# A minibinder for a mycobacterial MPT63-like protein

The target is an MPT63-like domain-containing protein from Mycobacterium sp. TKK-01-0059.

Target sequence: MLMAKPAPSWPLVPGSRHGLGSTTAASLSVPSGDGQMVAQAFTCADATSGAFASYNQTSRYNIAGASGANEPLVIGDANGAASLSFSATAPGANYDWLGAAVPLIPFSP

Starting binder: SFDDFLAFLEAQILSSPDAPAVLSFSDGDVITLTAREFAELFRELRGATPEERAEILARYRRRR

This is the structural model for those sequences.
Amino acid sequence: MLMAKPAPSWPLVPGSRHGLGSTTAASLSVPSGDGQMVAQAFTCADATSGAFASYNQTSRYNIAGASGANEPLVIGDANGAASLSFSATAPGANYDWLGAAVPLIPFSP
Amino acid sequence: SFDDFLAFLEAQILSSPDAPAVLSFSDGDVITLTAREFAELFRELRGATPEERAEILARYRRRR
């Protein structure tokens, strides 16, 4: 008698069959400092239609995904701060989003 | 696309190899990796199937 298989310990990115209660509120906070620039991006684990909306920083690139074809992607940047946050609304409630940021020191000749 | 996401981040890390980078996940988890660790992660993720991506990311999240 097997009551239920345990779900994977972490969200499967992508293709989760367990209907995780993921939010559409994509967010990332990153420590950084004055004089830095932070490069940032959000994507989804699944190829889905729609684009990230309401990106809170300067967007350099925001491309919609296409169902079964490619994942949505927003790319942007912001000046560094002690607690810098990036946020956006992902295009689907049940898709795992993933965010990444790299604090950079601008080159100054 | 997910491949474009990886390419963007890899380029940023190559431009600033001493900077740590941050990953944030839909369940609220956050990890910080060195540039070397990110480069290794991105190499594994390139060409990975969606199922393989999940396993690779889970491994890196457990190592922290």
């Amino acid at each position: 008698m097997l009551m239920a298989k345990p779900a994977p310990s972490w969200p499967l990115v992508p293709g989760s069959r367990h209907g995780l209660g993921s939010t559409t509120a994509a967010s990332l906070s990153v420590p950084s400092g004055d004089g830095q620039m932070v490069a940032q991006a959000f994507t989804c684990a699944d190829a889905t239609s729609g684009a990230f909306a309401s990106y809170n920083q300067t967007s350099r690139y925001n491309i919609a995904g296409a169902s079964g074809a490619n994942e949505p992607l927003v790319i942007g940047d912001a000046n560094g701060a002690a607690s810098l946050s990036f946020s956006a609304t992902a295009p689907g409630a049940n898709y795992d989003w993933l965010g990444a940021a790299v604090p950079l020191i601008p080159f100054s000749p | 696309s997910f491949d474009d996401f990886l390419a963007f981040l890899e380029a940023q890390i190559l431009s600033s190899p001493d900077a740590p980078a941050v990953l944030s996940f839909s369940d609220g988890d956050v990890i910080t990796l060195t540039a070397r660790e990110f480069a290794e992660l991105f190499r594994e993720l390139r060409g990975a199937t969606p199922e393989e991506r999940a396993e690779i990311l889970a491994r890196y999240r457990r190592r922290r």

Nothing here is measured: every structure and every effect on binding is a computer prediction.

## The N-terminus and the first strand

The first mutant puts leucine in place of the binder's Ser1, glutamine in place of Asp4, glycine in place of Ser24 and glutamate in place of Asp29. Ser1 shares a backbone hydrogen bond with target Glu71, Asp4 grazes Leu73, Ser24 meets Ser27, Leu28 and Gly99, and Asp29 has no stable partner. What these replacements do, in the prediction, is sharply reduce binding. The binder moves, the hydrogen bonds to target Glu71 disappear, and Gly24 keeps only a backbone bond to Gly99, so both anchors probably suffer. The starting design remains the incumbent, the best so far, and a mutant's replacements are kept only if it takes that place.

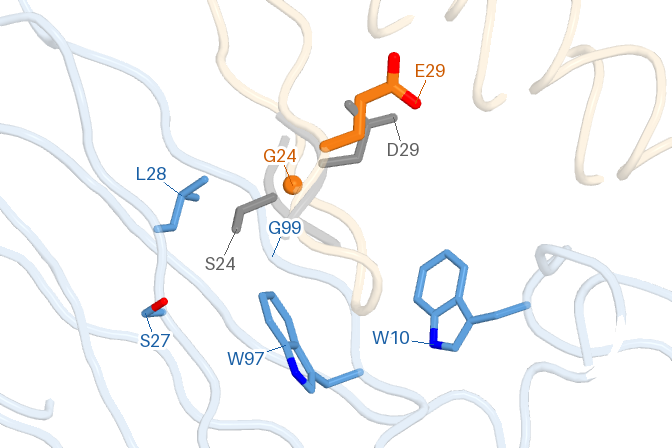
Glycine at 24 and glutamate at 29, with target Ser27, Leu28 and Gly99; old side chains are gray, new ones orange and target residues blue. The close-ups each come from a single predicted structure, whose polar contacts are dashed; the discussion ignores those that don't recur across predictions.

Next come glutamate in place of Ser24, which lies against target Leu28, and methionine in place of Pro50, away from the interface. The pair presumably makes the binder far inferior to the incumbent. No reliable complex emerges, perhaps because a long, charged side chain suits this hydrophobic spot poorly.

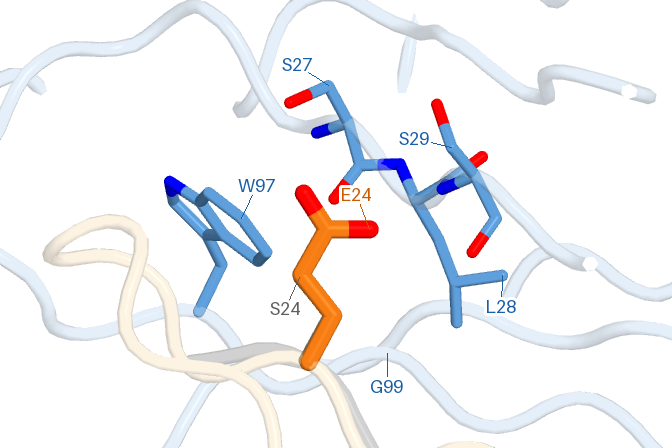
Glutamate at 24, overlaid on the earlier pose, with target Ser27, Leu28 and Trp97.

Now arginine stands in place of Ser1, methionine in place of Phe5 and Ala58, and valine in place of Asp27. Ser1 bonds to target Glu71, Asp27 touches Pro11, and Ala58 is free. Phe5 covers target Ala41, Phe42, Thr43, Leu73, Leu98 and Ala100. The modeled mutant appears to bind much more weakly, and its placement is uncertain. A flexible methionine may not fill the space of a flat ring.

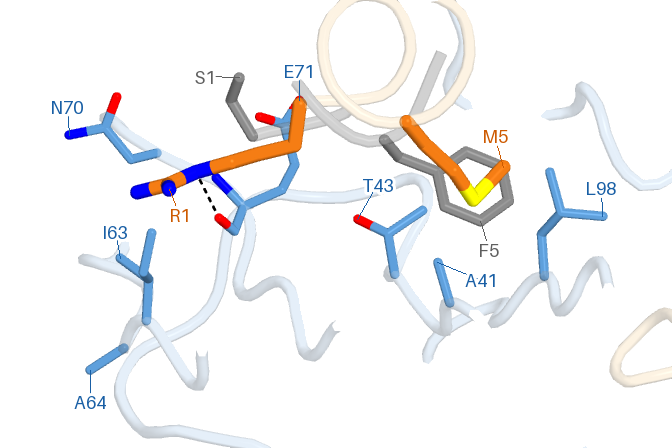
Methionine at 5 and arginine at 1, with target Ala41, Thr43, Glu71 and Leu98.

Consider tyrosine in place of Val22 and alanine in place of Ser24. Val22 touches target Leu28 and Val30, while Ser24 rests on Leu28 and bonds to the backbone of Ser27. With these replacements, the binder is predicted to hold the target more firmly. Tyr22 reaches target Val30, Pro31 and Pro103, Ala24 nestles against Leu28 and Trp97, and their backbone bonds to Ala101 and Gly99 survive. The binder's own Val30 also meets target Leu28. Better hydrophobic cover is the likely reason, though the credit cannot be divided. This mutant becomes the incumbent.

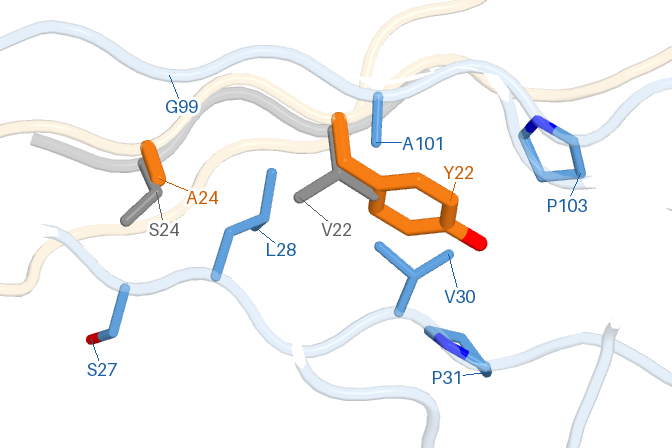
Tyrosine at 22 and alanine at 24, with target Leu28, Val30, Pro31 and Pro103.

## The hydrophobic face of the first helix and strand

The next mutant has alanine in place of Phe2, valine in place of Ser16, isoleucine in place of Leu23 and leucine in place of Ala24. On the target, Phe2 touches Thr43, Glu71 and Leu98; Ser16 touches Leu104; Leu23, Leu98 and Ala100; and Ala24, Leu28 and Trp97. What the set does, by computation, is greatly reduce binding. No dependable structure results; losing a ring and enlarging position 24 are both plausible causes.

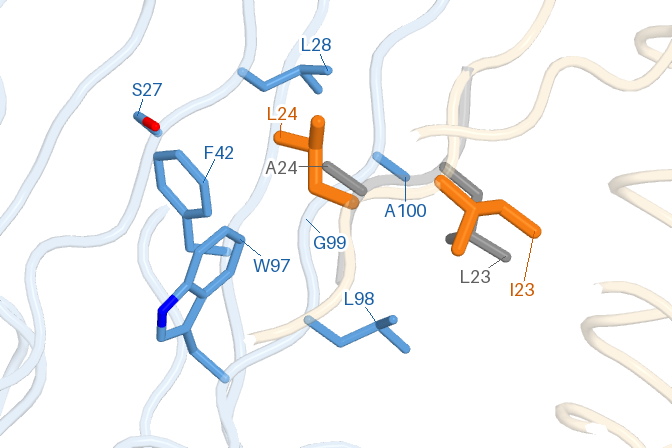
Leucine at 24 and isoleucine at 23, overlaid on the earlier pose, with target Leu28, Trp97 and Leu98.

Take leucine in place of Phe5, methionine in place of Ile13, glutamate in place of Ala21 and asparagine in place of Asp27. Phe5 fills the target patch around Ala41, Ile13 touches Val102, Ala21 skims Ala101 and Val102, and Asp27 skims Trp10. In binding terms, this mutant is presumably far inferior to the incumbent. The model cannot place it with confidence, and the loss of Phe5 is again a suspect.

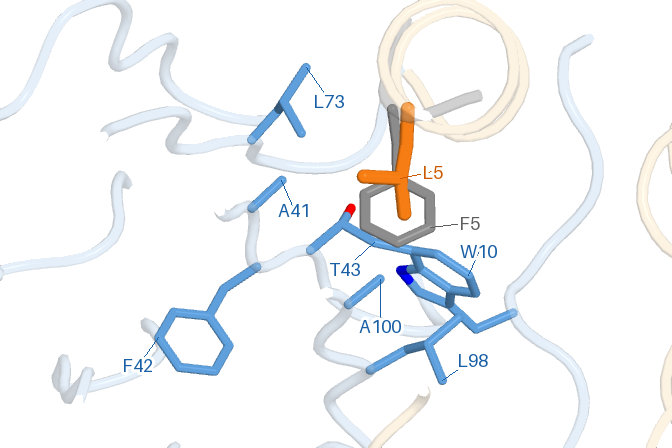
Leucine at 5, with target Ala41, Phe42, Leu73 and Leu98.

Here the replacements are methionine in place of Phe5, isoleucine in place of Phe8, leucine in place of Phe25 and histidine in place of Arg62. Beside Phe5 and its patch, Phe8 covers target Ala39, Gln40, Ala41 and Ile75; Phe25 touches Leu98, and Arg62 is unengaged. The modeled combination appears to impair binding severely, leaving no trustworthy complex. Hydrophobicity alone seems no substitute for the shape of these rings.

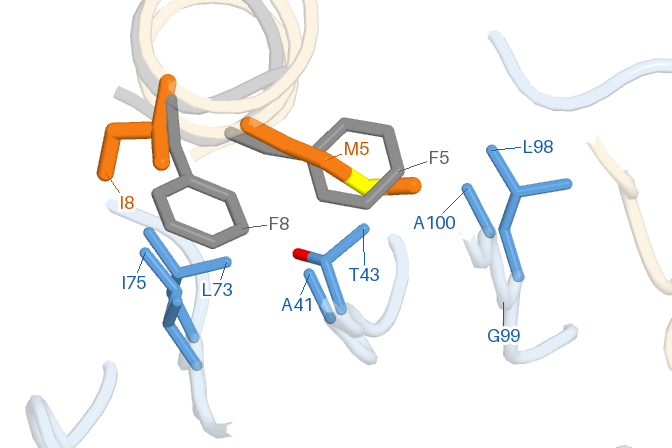
Methionine at 5 and isoleucine at 8, with target Ala41, Leu73, Ile75 and Leu98.

Another mutant puts glycine in place of Ser1, glutamate in place of Asp4, arginine in place of Leu23 and methionine in place of Phe42. Ser1 bonds to target Glu71, Asp4 brushes Leu73, Leu23 lies over Leu98 and Ala100, and the binder's Phe42 has no target partner. With these, the binder is expected to hold the target far less firmly. Its position is unresolved, possibly because Arg23 brings charge onto a nonpolar surface.

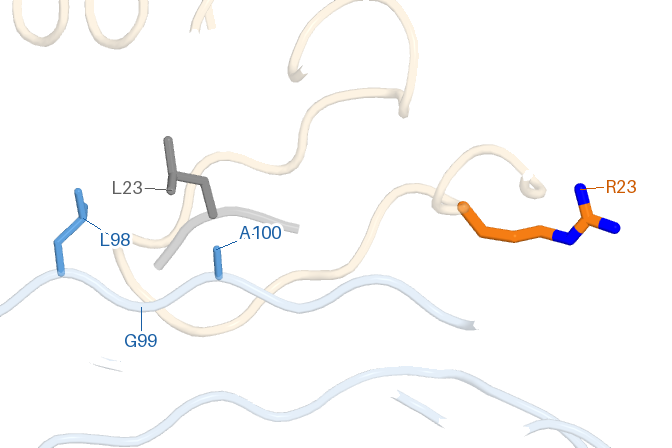
Arginine at 23, overlaid on the earlier pose, with target Leu98, Gly99 and Ala100.

Now tyrosine goes in place of both Phe5 and Leu9, methionine in place of Ala21 and asparagine in place of Arg61. Phe5 and Leu9 share target Ala100, while Ala21 lightly meets Ala101 and Val102, and Arg61 lightly meets Trp10. What this does is cut predicted binding drastically. No convincing arrangement appears; the added bulk and hydroxyl groups may not fit between helix and target.

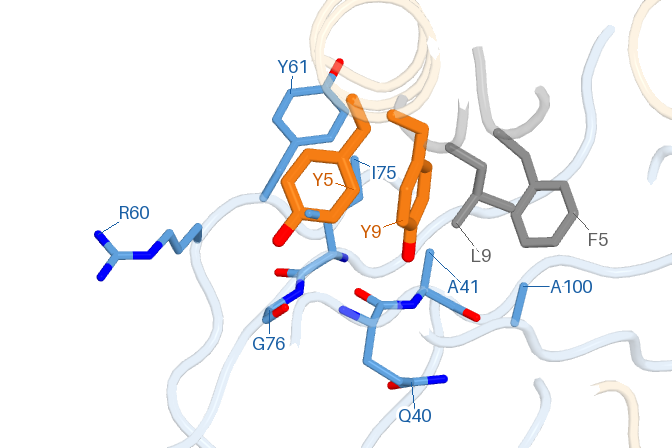
Tyrosines at 5 and 9, overlaid on the earlier pose, with target Ala41, Ile75 and Ala100.

## Around target Leu98

Consider isoleucine in place of Pro20, which skims target Val102 and Pro103, and leucine in place of Phe25, which touches Leu98. These presumably make the binder inferior to the incumbent. Leu25 meets target Trp10 instead, as do the binder's Ala54 and Leu57, while its Ser16 leaves target Leu104. The new contacts apparently do not repay the losses, though removing proline may also loosen the loop.

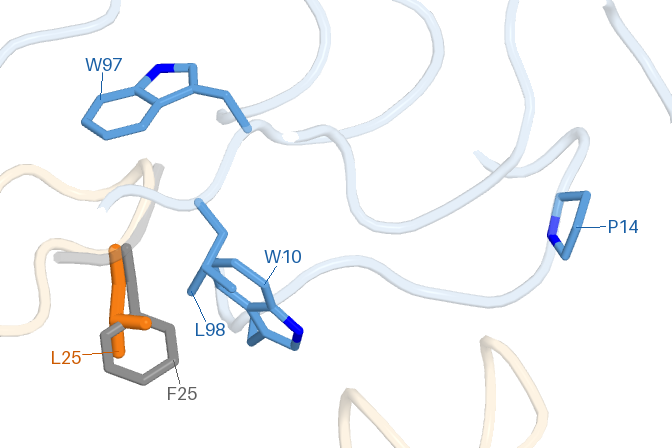
Leucine at 25, with target Trp10, Trp97 and Leu98.

Next are tyrosine in place of Leu23, over target Leu98 and Ala100, and valine in place of Arg61, at the fringe of Trp10. The modeled pair appears to impair binding greatly. Tyr23 keeps Ala100 but loses Leu98, Val61 finds no partner, and the binder settles differently. The ring is probably a poor fit for leucine's space.

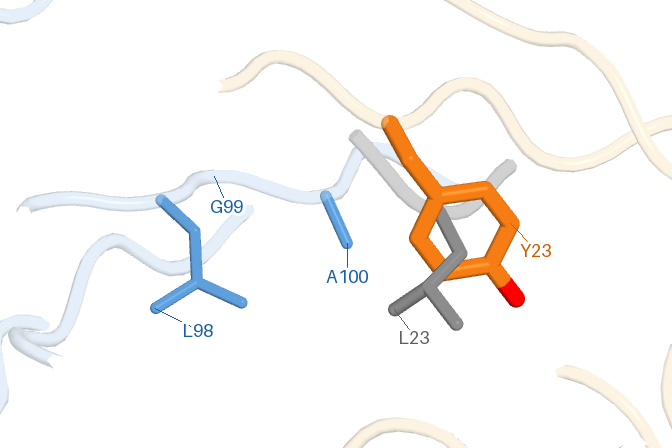
Tyrosine at 23, with target Leu98, Gly99 and Ala100.

This mutant has serine in place of Phe2 and leucine in place of Phe5, two rings that share target Thr43 and Leu98. With both replaced, the binder is predicted to hold the target less firmly. It slides, leaving Ser2 faintly touching target Ala7 and Tyr61, and Leu5 against Ile75. The binder's Ser1 loses its bond to target Glu71, and Phe8 leaves Ala39 and Ala41. Together, the rings seem to keep the helix in register.

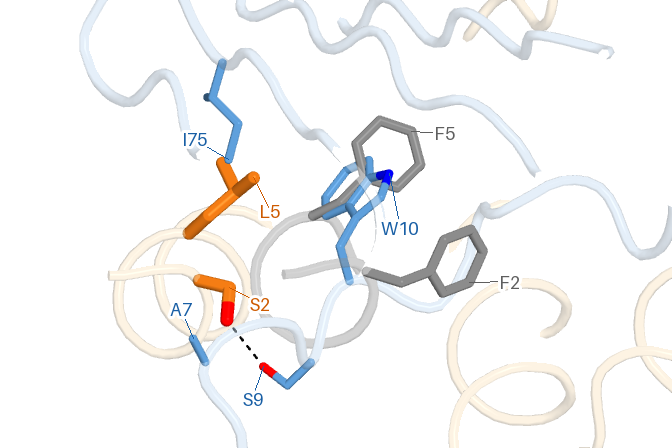
Leucine at 5 and serine at 2, with the old binder overlaid on the new pose, near target Ala7, Trp10 and Ile75.

## The first helix and target Tyr61

Glycine in place of Ser1 and glutamate in place of Asp4 return, now with arginine in place of Ser15 and isoleucine in place of Phe42. Ser1 bonds to target Glu71, Asp4 and Ser15 graze Leu73 and Leu104 respectively, and the binder's Phe42 makes no steady contact. What these replacements do is boost predicted binding. Glu4, longer than aspartate, hydrogen-bonds to target Tyr61 and lies against it and Leu73, while the other positions keep their roles. That reach is the likeliest explanation, though it is not isolated. It also suggests that Arg23 or Met42 caused the earlier loss with Gly1 and Glu4. All four replacements enter the new incumbent.

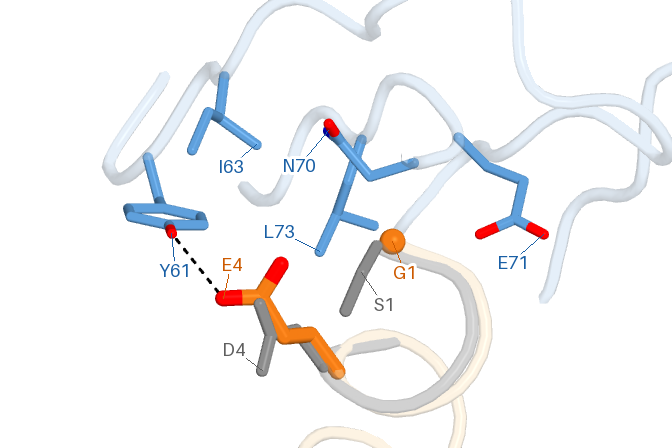
Glycine at 1 and glutamate at 4, with target Tyr61, Glu71 and Leu73.

Now take aspartate in place of Glu4, tryptophan in place of Phe5, leucine in place of Ala19 and glutamate in place of Phe25. Glu4 holds target Tyr61, Phe5 and Phe25 share Leu98, and Ala19 brushes Pro103. The mutant is presumably inferior to the incumbent in binding. The binder repositions: Asp4 loses contact, Glu25 scarcely reaches the target, and Leu19 meets Pro6. Trp5 moves to target Ala39, Arg60, Ile75 and Asp77, hydrogen-bonding to the last. Its larger ring may not fit the original patch.

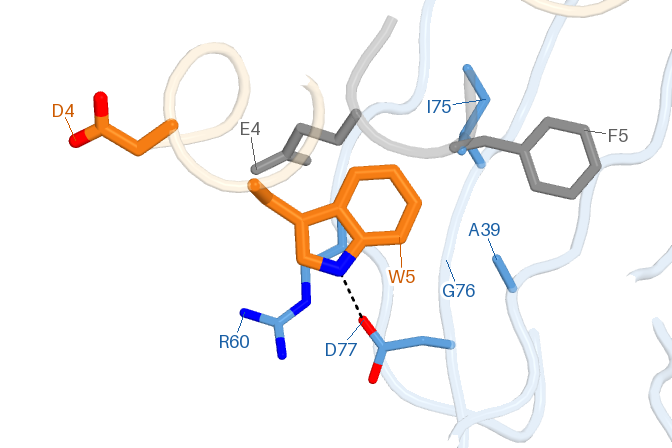
Tryptophan at 5 and aspartate at 4, with the old binder overlaid on the new pose, near target Arg60, Ile75 and Asp77.

## The strand beside target Leu28 and Trp97

Here tyrosine stands in place of Arg15, glycine in place of Pro20, tryptophan in place of Ala24 and glutamine in place of Glu51. Ala24 sits against target Leu28 and Trp97; Arg15, Pro20 and Glu51 only skim the target near Leu104, Val102 and Pro14 respectively. The modeled set appears to impair binding. Trp24 adds target Ser27 and Tyr15 settles against Leu104, but the binder's Leu23 loses target Leu98 and its Val30 loses Leu28. Bulk at 24 may push its neighbors away.

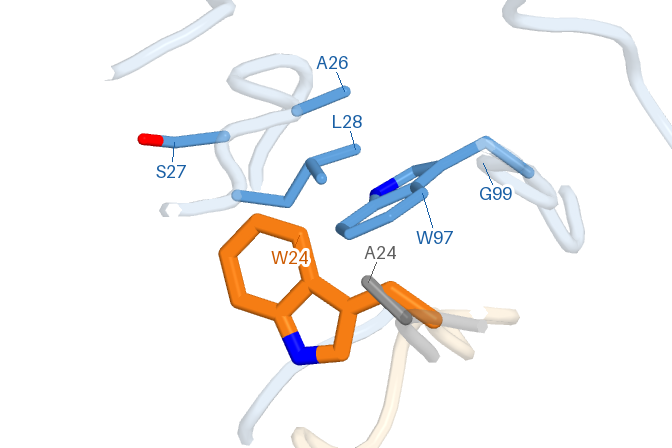
Tryptophan at 24, with target Ser27, Leu28 and Trp97.

Leucine in place of Ala24, beside target Leu28 and Trp97, comes with serine in place of Arg53, which forms a salt bridge with target Glu71. With these, the binder is expected to hold the target less firmly. Leu24 keeps alanine's contacts and adds side-chain contact with Gly99, while Ser53 only brushes target Ser9 and Trp10. The lost bridge could explain the decline, so leucine cannot be blamed on its own.

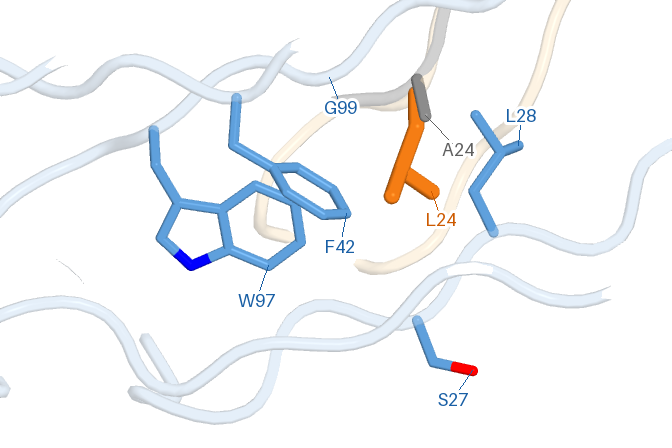
Leucine at 24, with target Leu28, Trp97 and Gly99.

Consider serine in place of Phe8, which covers target Ala39 through Ala41 and Ile75, and glutamine in place of Ala24, against Leu28 and Trp97. What the pair does, in the model, is reduce binding steeply. No credible complex forms, probably because polar groups now occupy two hydrophobic sites.

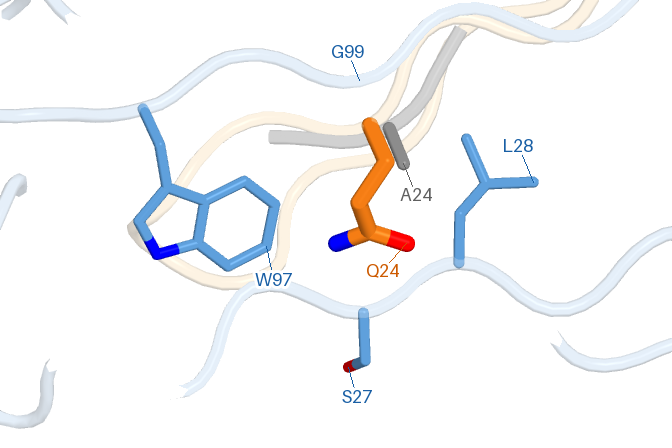
Glutamine at 24, with target Ser27, Leu28 and Trp97.

## The strand beside target Pro31

The next mutant has leucine in place of Gly1 and Phe5, lysine in place of Tyr22 and alanine in place of Leu23. Gly1 bonds to target Glu71, Phe5 and Leu23 share Leu98 and Ala100, and Tyr22 covers Val30, Pro31 and Pro103. These replacements presumably make the binder far inferior to the incumbent. Its placement is unreliable, plausibly because helix and strand lose hydrophobic surface together.

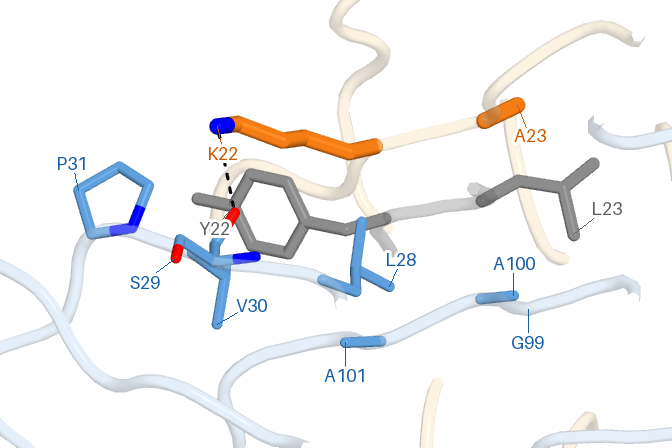
Lysine at 22 and alanine at 23, with target Val30, Pro31 and Ala100.

Now alanine goes in place of Glu4, the partner of target Tyr61 and Leu73, and lysine in place of Tyr22, over Val30 and the two prolines. The modeled pair appears to impair binding. Ala4 merely grazes target Leu73, and Lys22 retains only its backbone bond to Ala101. Either loss could be responsible, and strand pairing alone does not seem to compensate.

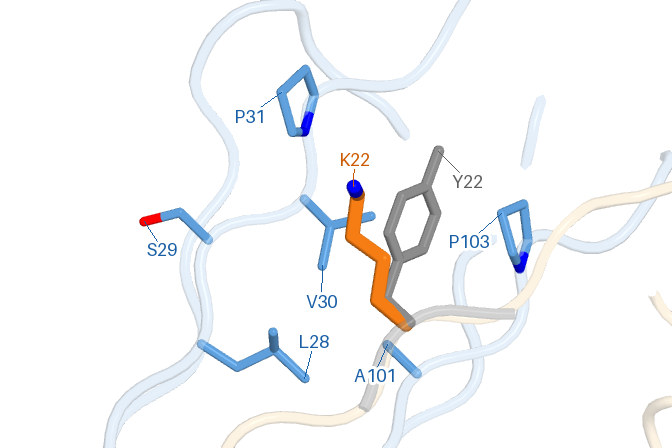
Lysine at 22, with target Val30, Pro31, Ala101 and Pro103.

## The whole interface

The best design carries Gly1, Glu4, Arg15, Tyr22, Ala24 and Ile42. It is predicted to bind far better than the start, with a confidently modeled interface.

Final binder: GFDEFLAFLEAQILRSPDAPAYLAFSDGDVITLTAREFAELIRELRGATPEERAEILARYRRRR

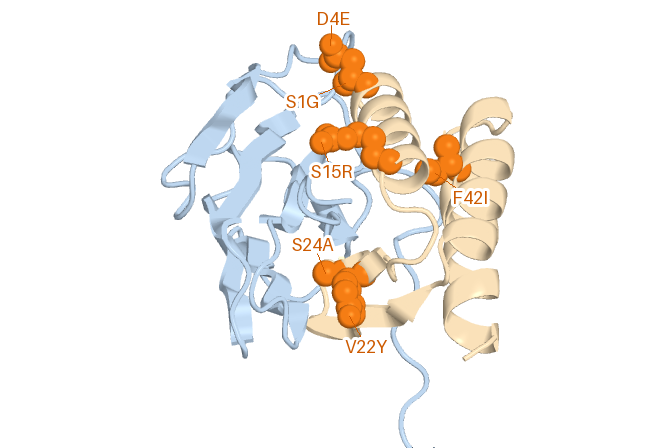
The final complex, with the target pale blue, the binder pale orange and side chains that differ from the start as orange spheres.

The predictions favor a binder that pairs a strand with the target and lays an aromatic helix beside it. Binder positions 22, 24 and 26 make backbone bonds to target Ala101, Gly99 and Trp97. Along that strand, the favored side chains are tyrosine at 22 for the target's prolines, leucine at 23 and phenylalanine at 25 for Leu98, and a small alanine at 24 for Leu28 and Trp97.

On the helix, the predictions favor phenylalanines at 2, 5 and 8, spanning the target surface around Ala41, Thr43, Ile75 and Leu98. At the rim, they favor a glutamate at 4 long enough to reach target Tyr61, and keeping Arg53 opposite Glu71.

They disfavor replacing Phe5, even with another aromatic, putting charge on positions 22 through 25, and enlarging position 24. Since every mutant combines several replacements, each of these preferences remains an inference.